Substitutions in a minibinder against a Thalassobaculum PAS domain-containing protein

The target is a PAS domain-containing protein from Thalassobaculum, possibly represented by a single domain.

Target sequence: MSSNRPDMPTDPDAASGITVPLEALVGSDAPRAMHDFVKYWIDKRGEAWMPAFGDIDPVDIPWALSRIYVVDVLPDGDFVYRLAGEAVAERYDRTLKGTRISDLFSDRSADLILERWRRVASGPSAYYSYTQHASIRGPSVTARRVMLPLGGDGRTADHLLGFAMFDEDERSQDQFSNGLITKDVRWSDLRR

Starting binder sequence: MEEEFEKLLKKAEELVKELGYPEFDPGIVRGFFKKIGKKATIEFLKNLIKELEEELKEKKASQ

Structure prediction before any mutation:
Amino acid sequence: MSSNRPDMPTDPDAASGITVPLEALVGSDAPRAMHDFVKYWIDKRGEAWMPAFGDIDPVDIPWALSRIYVVDVLPDGDFVYRLAGEAVAERYDRTLKGTRISDLFSDRSADLILERWRRVASGPSAYYSYTQHASIRGPSVTARRVMLPLGGDGRTADHLLGFAMFDEDERSQDQFSNGLITKDVRWSDLRR
Amino acid sequence: MEEEFEKLLKKAEELVKELGYPEFDPGIVRGFFKKIGKKATIEFLKNLIKELEEELKEKKASQ
């Protein structure tokens, strides 16, 4: 991101999205499953800024398990996959567990992901995105994602919890690209 | 051909901005040149523009 033009006065941070109340984090046109997932996370945090990793119980959300992933927050500002559901893992041609984000995405896309995930961790903030990805052989694939912090003390993120949904009607198996067009990005400040 | 590509890419970028979408990454489209060649990339870009123009018409009709 170091090459952005700094002197654009109209909206230099338009790509960073909008800030919304947590209850409005998920875009209204997103599938119900994503709304339900974020609601579950909200219920689990109670009075804290975020729930602990141990508060997330797979028995409560069996319908979500294939779409979730968890990363450890590392001291150097990188992240490493701790687990990933099958629907998430199949988008890559390698095992995700133990893989650093900086190693998985070795181009400008890695910088964007790290910037966003660091904001989720350090704000702390909840994050939602809706993106369109290019496909070489078929129609474009869209993806919706949320990223939510988890912290054992309820205030300091030690993990991030992600939930990703891809367009069910179309799947590209040839190549997983970065988002070609970002259609929506939303943030919610989690400090209380 | 190269002039056509750049004209279409600029058109796509303008449509994305007019639609109010936060981000467009033209580097992805430029990468297609190496993978599938210029002609196929231009066809992709024309189809993308058609989709964006349709989205824009719907947005304006709802205003």

All structures and effects described here are computed predictions, and none has been confirmed by experiment.

The first variant carries P22V, in the binder's strand, where the proline rests against target K183. Binding-wise, the P22V variant is predicted to be improved, and it becomes the parent sequence. V22 contacts target T182 and D184 and forms a backbone hydrogen bond with T182. Proline lacks an amide hydrogen, so replacing it probably allows fuller pairing with the target strand.

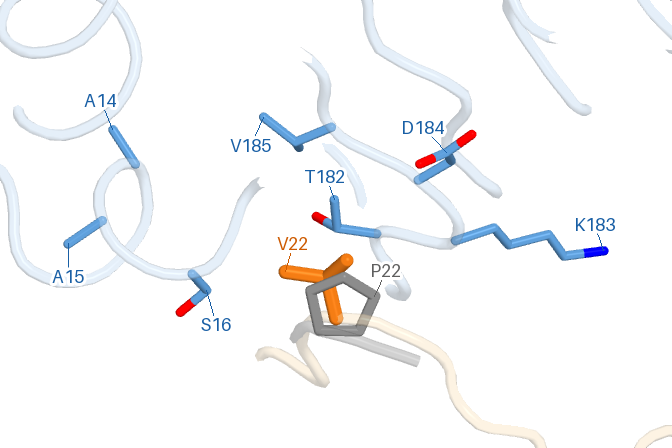
P22V near target T182, K183 and D184, with the old side chain gray, the new one orange and target residues blue. Only one of the repeated predictions is pictured each time, with dashes for its possible hydrogen bonds; the discussion ignores those that don't recur across predictions.

E23W replaces a strand glutamate that forms a salt bridge with target R116, lies near the like-charged D13 and pairs with the T182 backbone. Here E23W keeps predicted binding about steady and is not retained. The tryptophan preserves the backbone bond and meets target P12. This contact and relief of charge repulsion may offset the lost salt bridge.

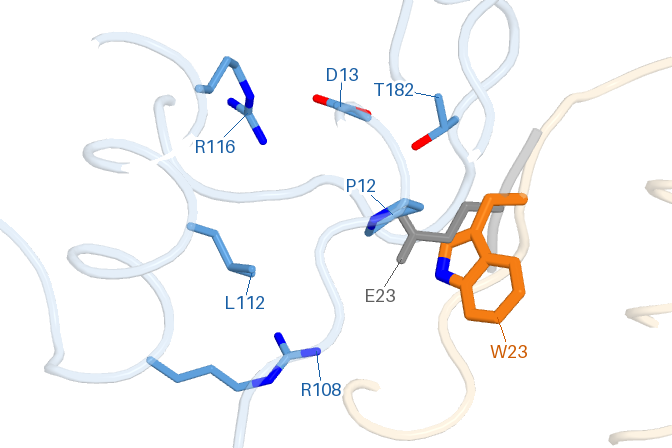
E23W with target P12, D13, R116 and T182.

The next variant combines V22A with F32L. Binder V22 touches target T182 and D184, while F32, in helix 2, lies against target A134 and I136. The pair renders the binder less potent at binding the target in the prediction and is dropped. A22 keeps the backbone bond but loses D184, and L32 loses A134. Reduced packing at either site could be responsible.

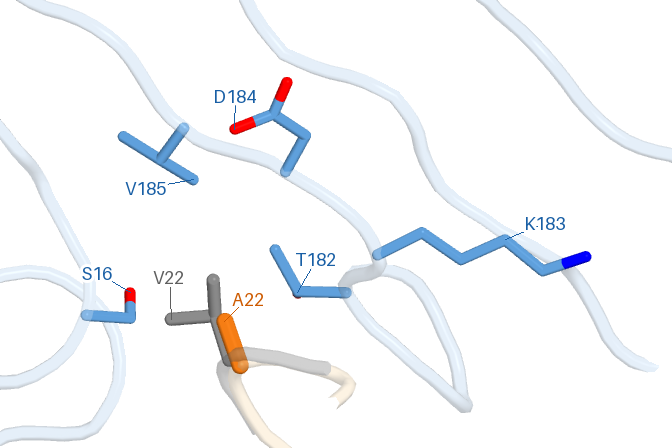
V22A beside target T182, K183 and D184.

Y21Q alters a loop tyrosine that sits against target I181 and K183. In terms of predicted binding, the Y21Q variant is severely impaired, and the parent sequence stands. The binder can no longer be placed reliably on the target, suggesting that glutamine cannot stand in for the broad aromatic ring.

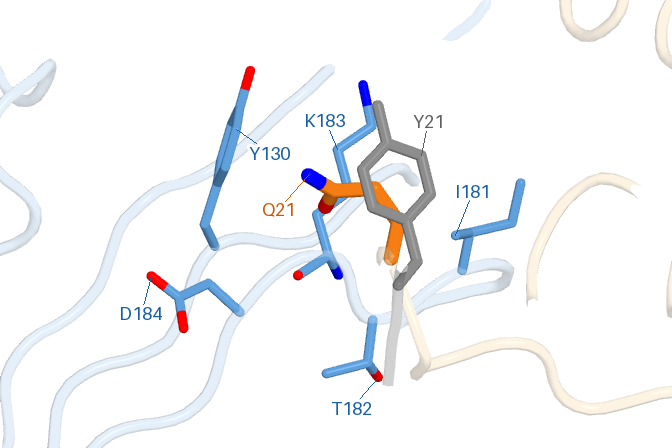
Y21Q laid onto the parent sequence's pose, near target I181 and K183.

E23Q and F44L together change the partner of target R116 and a helix 3 residue contacting target A134 and L180. Here the substitutions sharply lower computed binding and are discarded. Q23 keeps its backbone bond but has no salt bridge, L44 no longer reaches L180, and binder F32 leaves target I136. New contacts elsewhere, including binder V29 with L180, apparently do not compensate. Since E23W tolerates loss of the salt bridge, F44L is the likelier cause, although it is not tested alone.

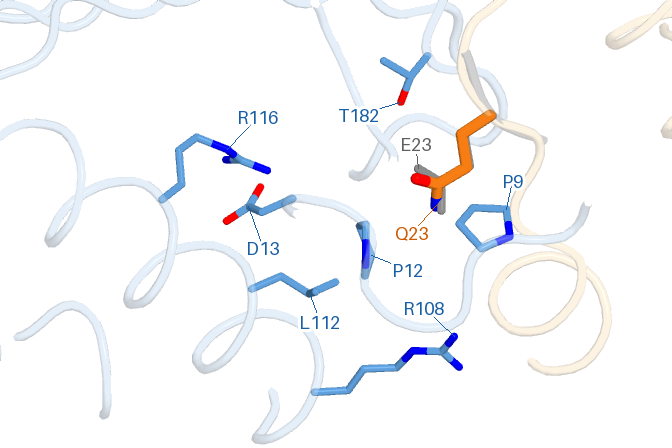
E23Q with target P9, D13, R116 and T182.

D25N, at a loop residue whose backbone bonds to that of target L180, is paired with F44P, at the ring contacting target A134 and L180. These substitutions render the binder far less potent in modelled binding, and neither is kept. N25 retains the backbone bond, but P44 lies against target S135 and I136 instead, and binder F32 loses both A134 and I136. Proline plausibly distorts helix 3 as well as removing the ring, though D25N may contribute.

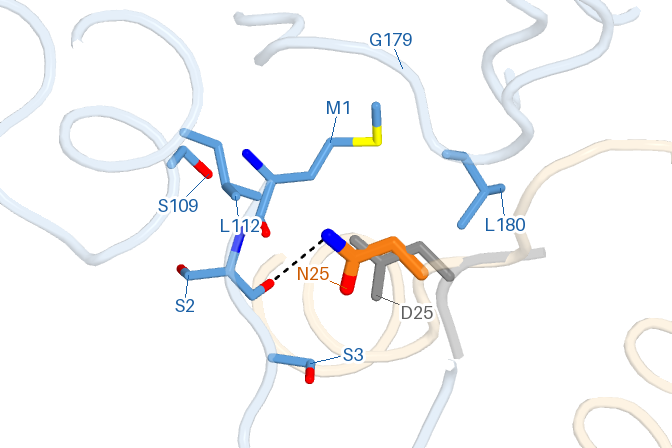
D25N near target S109, G179 and L180.

Y21L and I36Y replace the tyrosine on target I181 and K183 and a helix 2 isoleucine touching target I136. Binding-wise, this variant is predicted to be greatly impaired and is set aside. No dependable arrangement of the complex emerges. The resemblance to Y21Q points to the lost tyrosine, but this variant cannot separate the two substitutions.

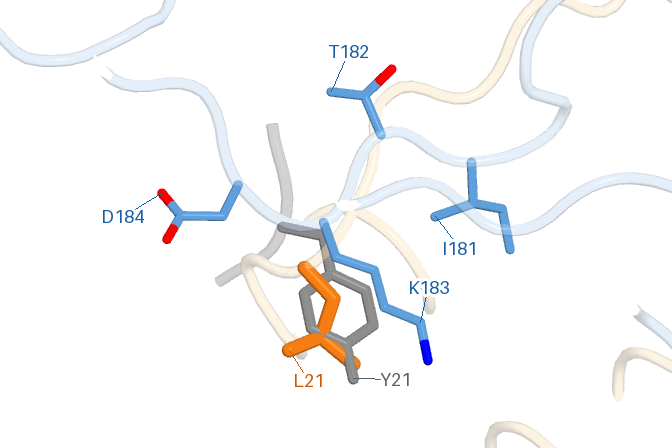
Y21L superimposed on the parent sequence's pose, with target I181 and K183.

G27E and I36D both fall in helix 2, where G27 has no consistent target contact and I36 touches target I136. Here the pair raises predicted binding and enters the parent sequence. E27 makes no lasting contact either, and D36 only grazes I136. Elsewhere, binder F24 gains target I181 and binder F44 gains I136, while binder L48 loses target L180. A small repositioning may help, but the contacts of the substituted residues do not explain the gain.

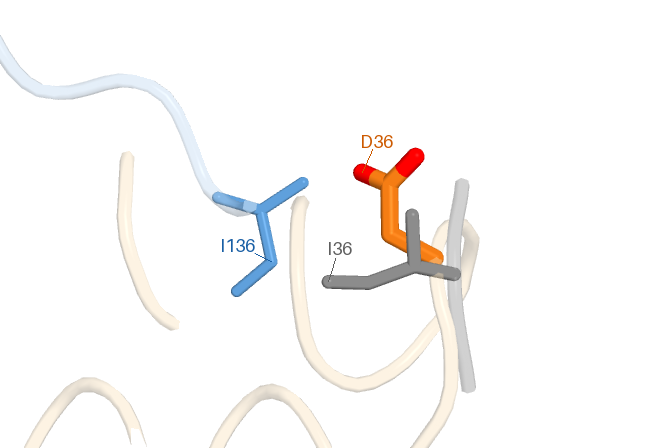
I36D beside target I136.

S62A changes a serine near the end of helix 3 that has no stable contact with the target. S62A is expected to render the binder neither more nor less potent at binding the target, and it is not adopted. The alanine also stays clear of the interface, which probably accounts for its neutrality.

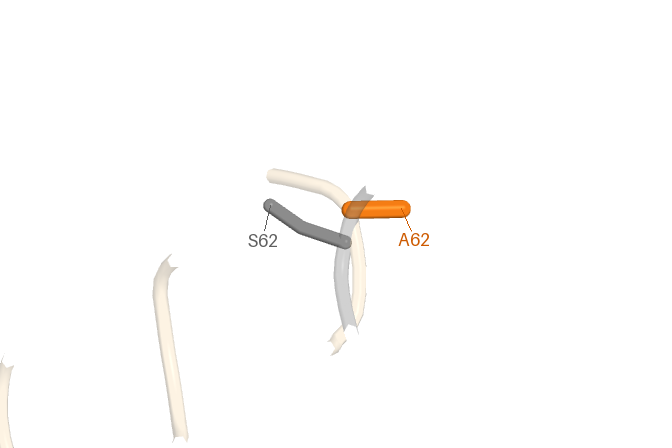
S62A, with no target residue near enough to be drawn.

F24S replaces a strand phenylalanine lying against target L180 and I181. In its computed binding, the F24S variant is impaired, so the parent sequence is unchanged. Serine scarcely reaches either residue and is probably too small and polar to cover this hydrophobic patch.

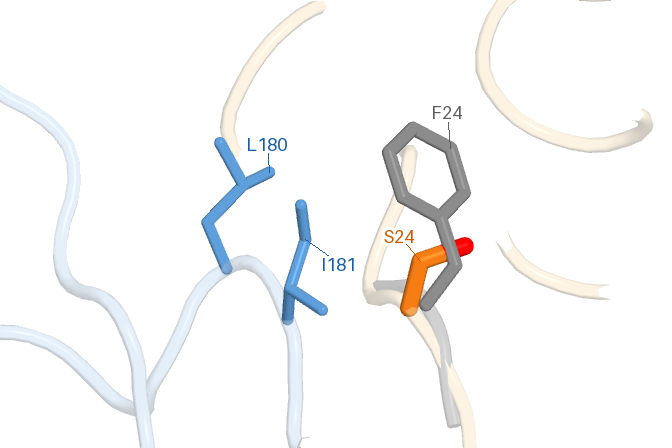
F24S with target L180 and I181.

F24L changes the same residue on target L180 and I181, this time alongside F32W, at the ring contacting target A134 and I136. Here the substitutions raise modelled binding, and both are carried forward. L24 preserves the phenylalanine's contacts, and W32 spans target A134, S135 and I136. Binder A40 and L48 also gain target I136 and I181, respectively. Leucine appears to supply the nonpolar bulk that serine lacks, and the larger indole may cover more surface, but neither can be credited separately.

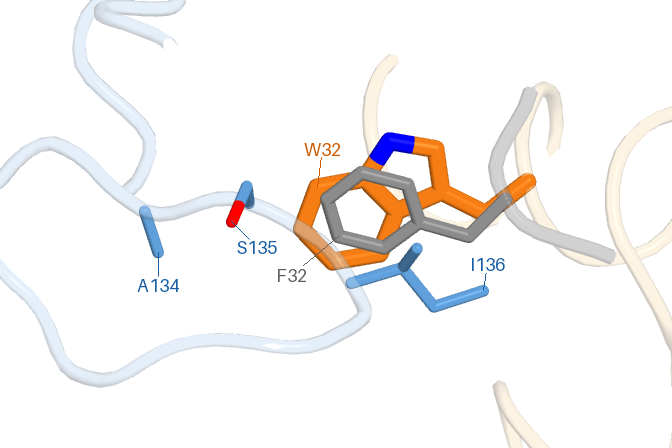
F32W against target A134, S135 and I136.

A40E places a charge at a helix 3 alanine that touches target I136. The substitution leaves the binder about equally potent in predicted binding and is not kept. E40 maintains that contact and adds a salt bridge to target R137. The cost of desolvating and ordering the charged side chains may cancel the benefit.

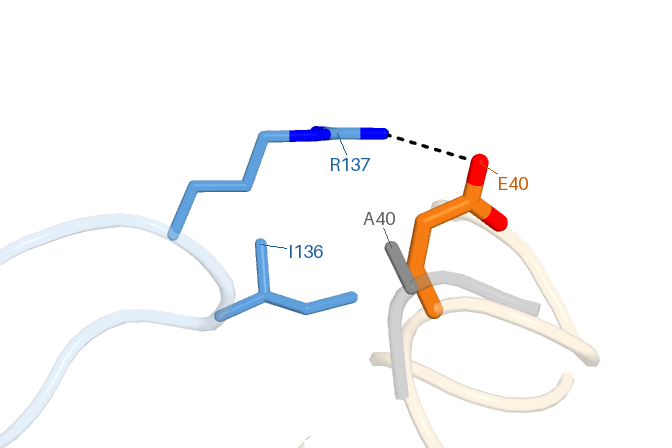
A40E with target I136 and R137.

P26K replaces a helix 2 proline that makes no persistent target contact. Binding-wise, the P26K variant is essentially unchanged in the prediction, and the proline stays. The lysine finds no partner on the target, which may explain the result, and the loss of contact between binder L24 and target I181 has little apparent effect.

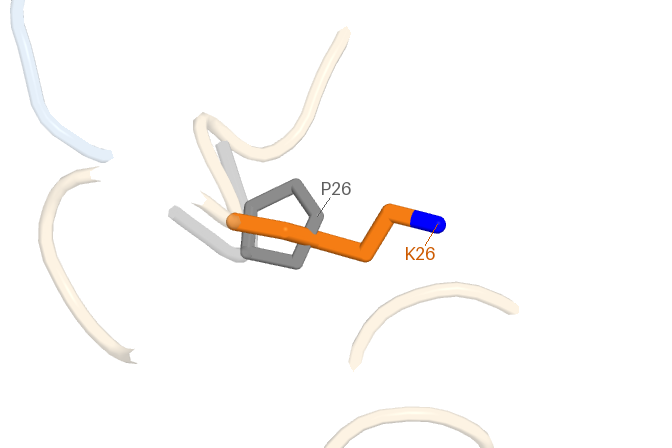
P26K, with no target residue within drawing distance.

Y21L is next made alone, at the tyrosine resting on target I181 and K183. Here Y21L greatly lowers predicted binding and is rejected. The complex again has no reliable geometry, so this substitution is damaging even without I36Y. As neither glutamine nor leucine serves, the position probably needs the size or flat shape of tyrosine.

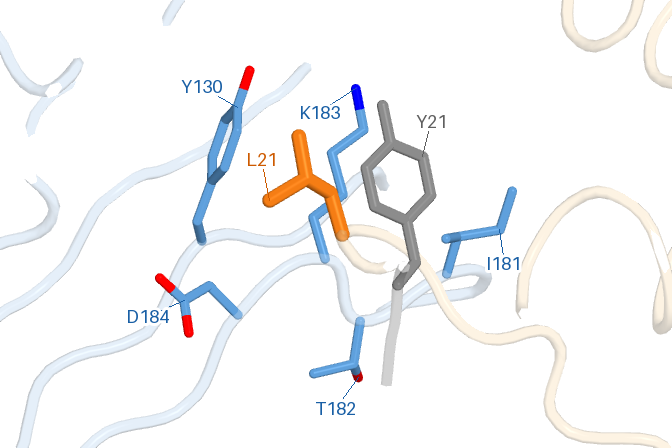
Y21L laid onto the parent sequence's pose, near target Y130, I181 and K183.

L52I exchanges a helix 3 leucine that only brushes target I181 for its isomer. L52I renders the binder much less potent at binding the target in the prediction, and leucine is retained. The variant has no well-defined placement on the target. The slight original contact does not explain so large an effect, although a β-branched side chain might disturb the helix or the binder's core.

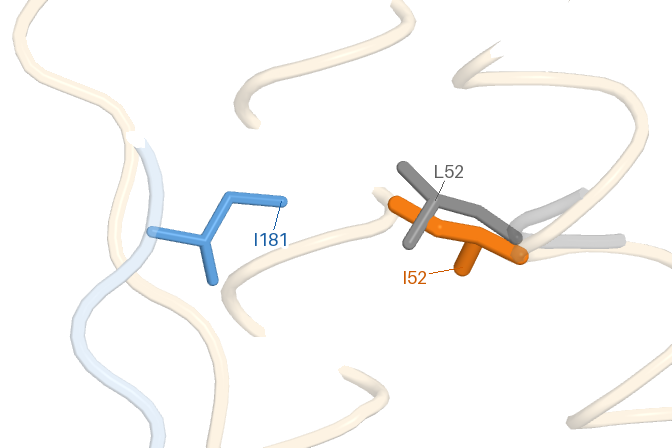
L52I superimposed on the parent sequence's pose, beside target I181.

E27S and L48F alter a helix 2 glutamate that now leans on target R108 and a helix 3 leucine touching target I181. For predicted binding, this variant is strongly impaired and is not carried forward. S27 hydrogen-bonds to R108, and F48 contacts target L180 and I181. However, binder L24 loses I181, and binder E55 loses its salt bridge to target K183. The bulkier ring may displace its neighbors, although an effect of E27S cannot be excluded.

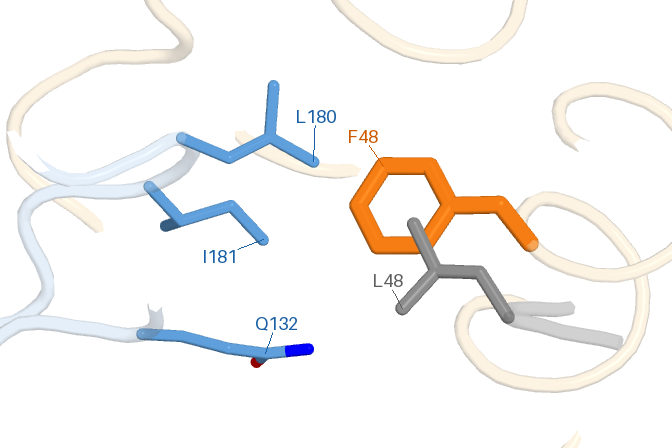
L48F with target Q132, L180 and I181.

The best design overall carries P22V, F24L, G27E, F32W and I36D. Its interface is modelled with confidence, and its predicted binding is far better than that of the starting binder.

Final binder sequence: MEEEFEKLLKKAEELVKELGYVELDPEIVRGWFKKDGKKATIEFLKNLIKELEEELKEKKASQ

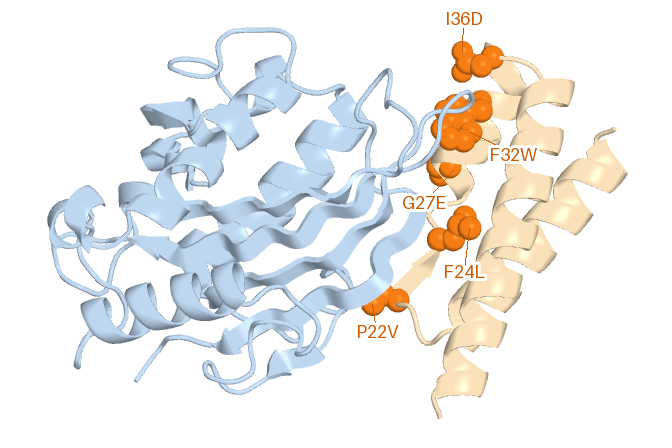
The final complex, with the target pale blue, the binder pale orange and side chains that differ from the start shown as orange spheres.

The predictions favor a binder that pairs with the target's strand and covers the nonpolar surface beside it. Binder V22 and E23 form backbone bonds to target T182, and binder D25 to target L180, so position 22 is better served by valine than by proline. Around target L180, I181 and K183, the favored binder has tyrosine at 21, a sizeable hydrophobic residue at 24 and leucine at 48, supported by V16 and I28. Target A134 to I136 is best covered by large aromatic side chains, here binder W32 and F44, although the evidence for positions 32, 44 and 48 comes from paired substitutions.

Salt bridges join binder D25 to target R108 and binder E55 to target K183, but adding one at binder position 40 or removing one through E23W makes little predicted difference. Acidic residues at binder positions 27 and 36 are favored as a pair, for unclear reasons. The predictions argue against replacing binder Y21, placing a small polar residue at 24, shrinking the rings at 32 and 44, or assuming that hydrophobic exchanges at L48 and L52 are harmless.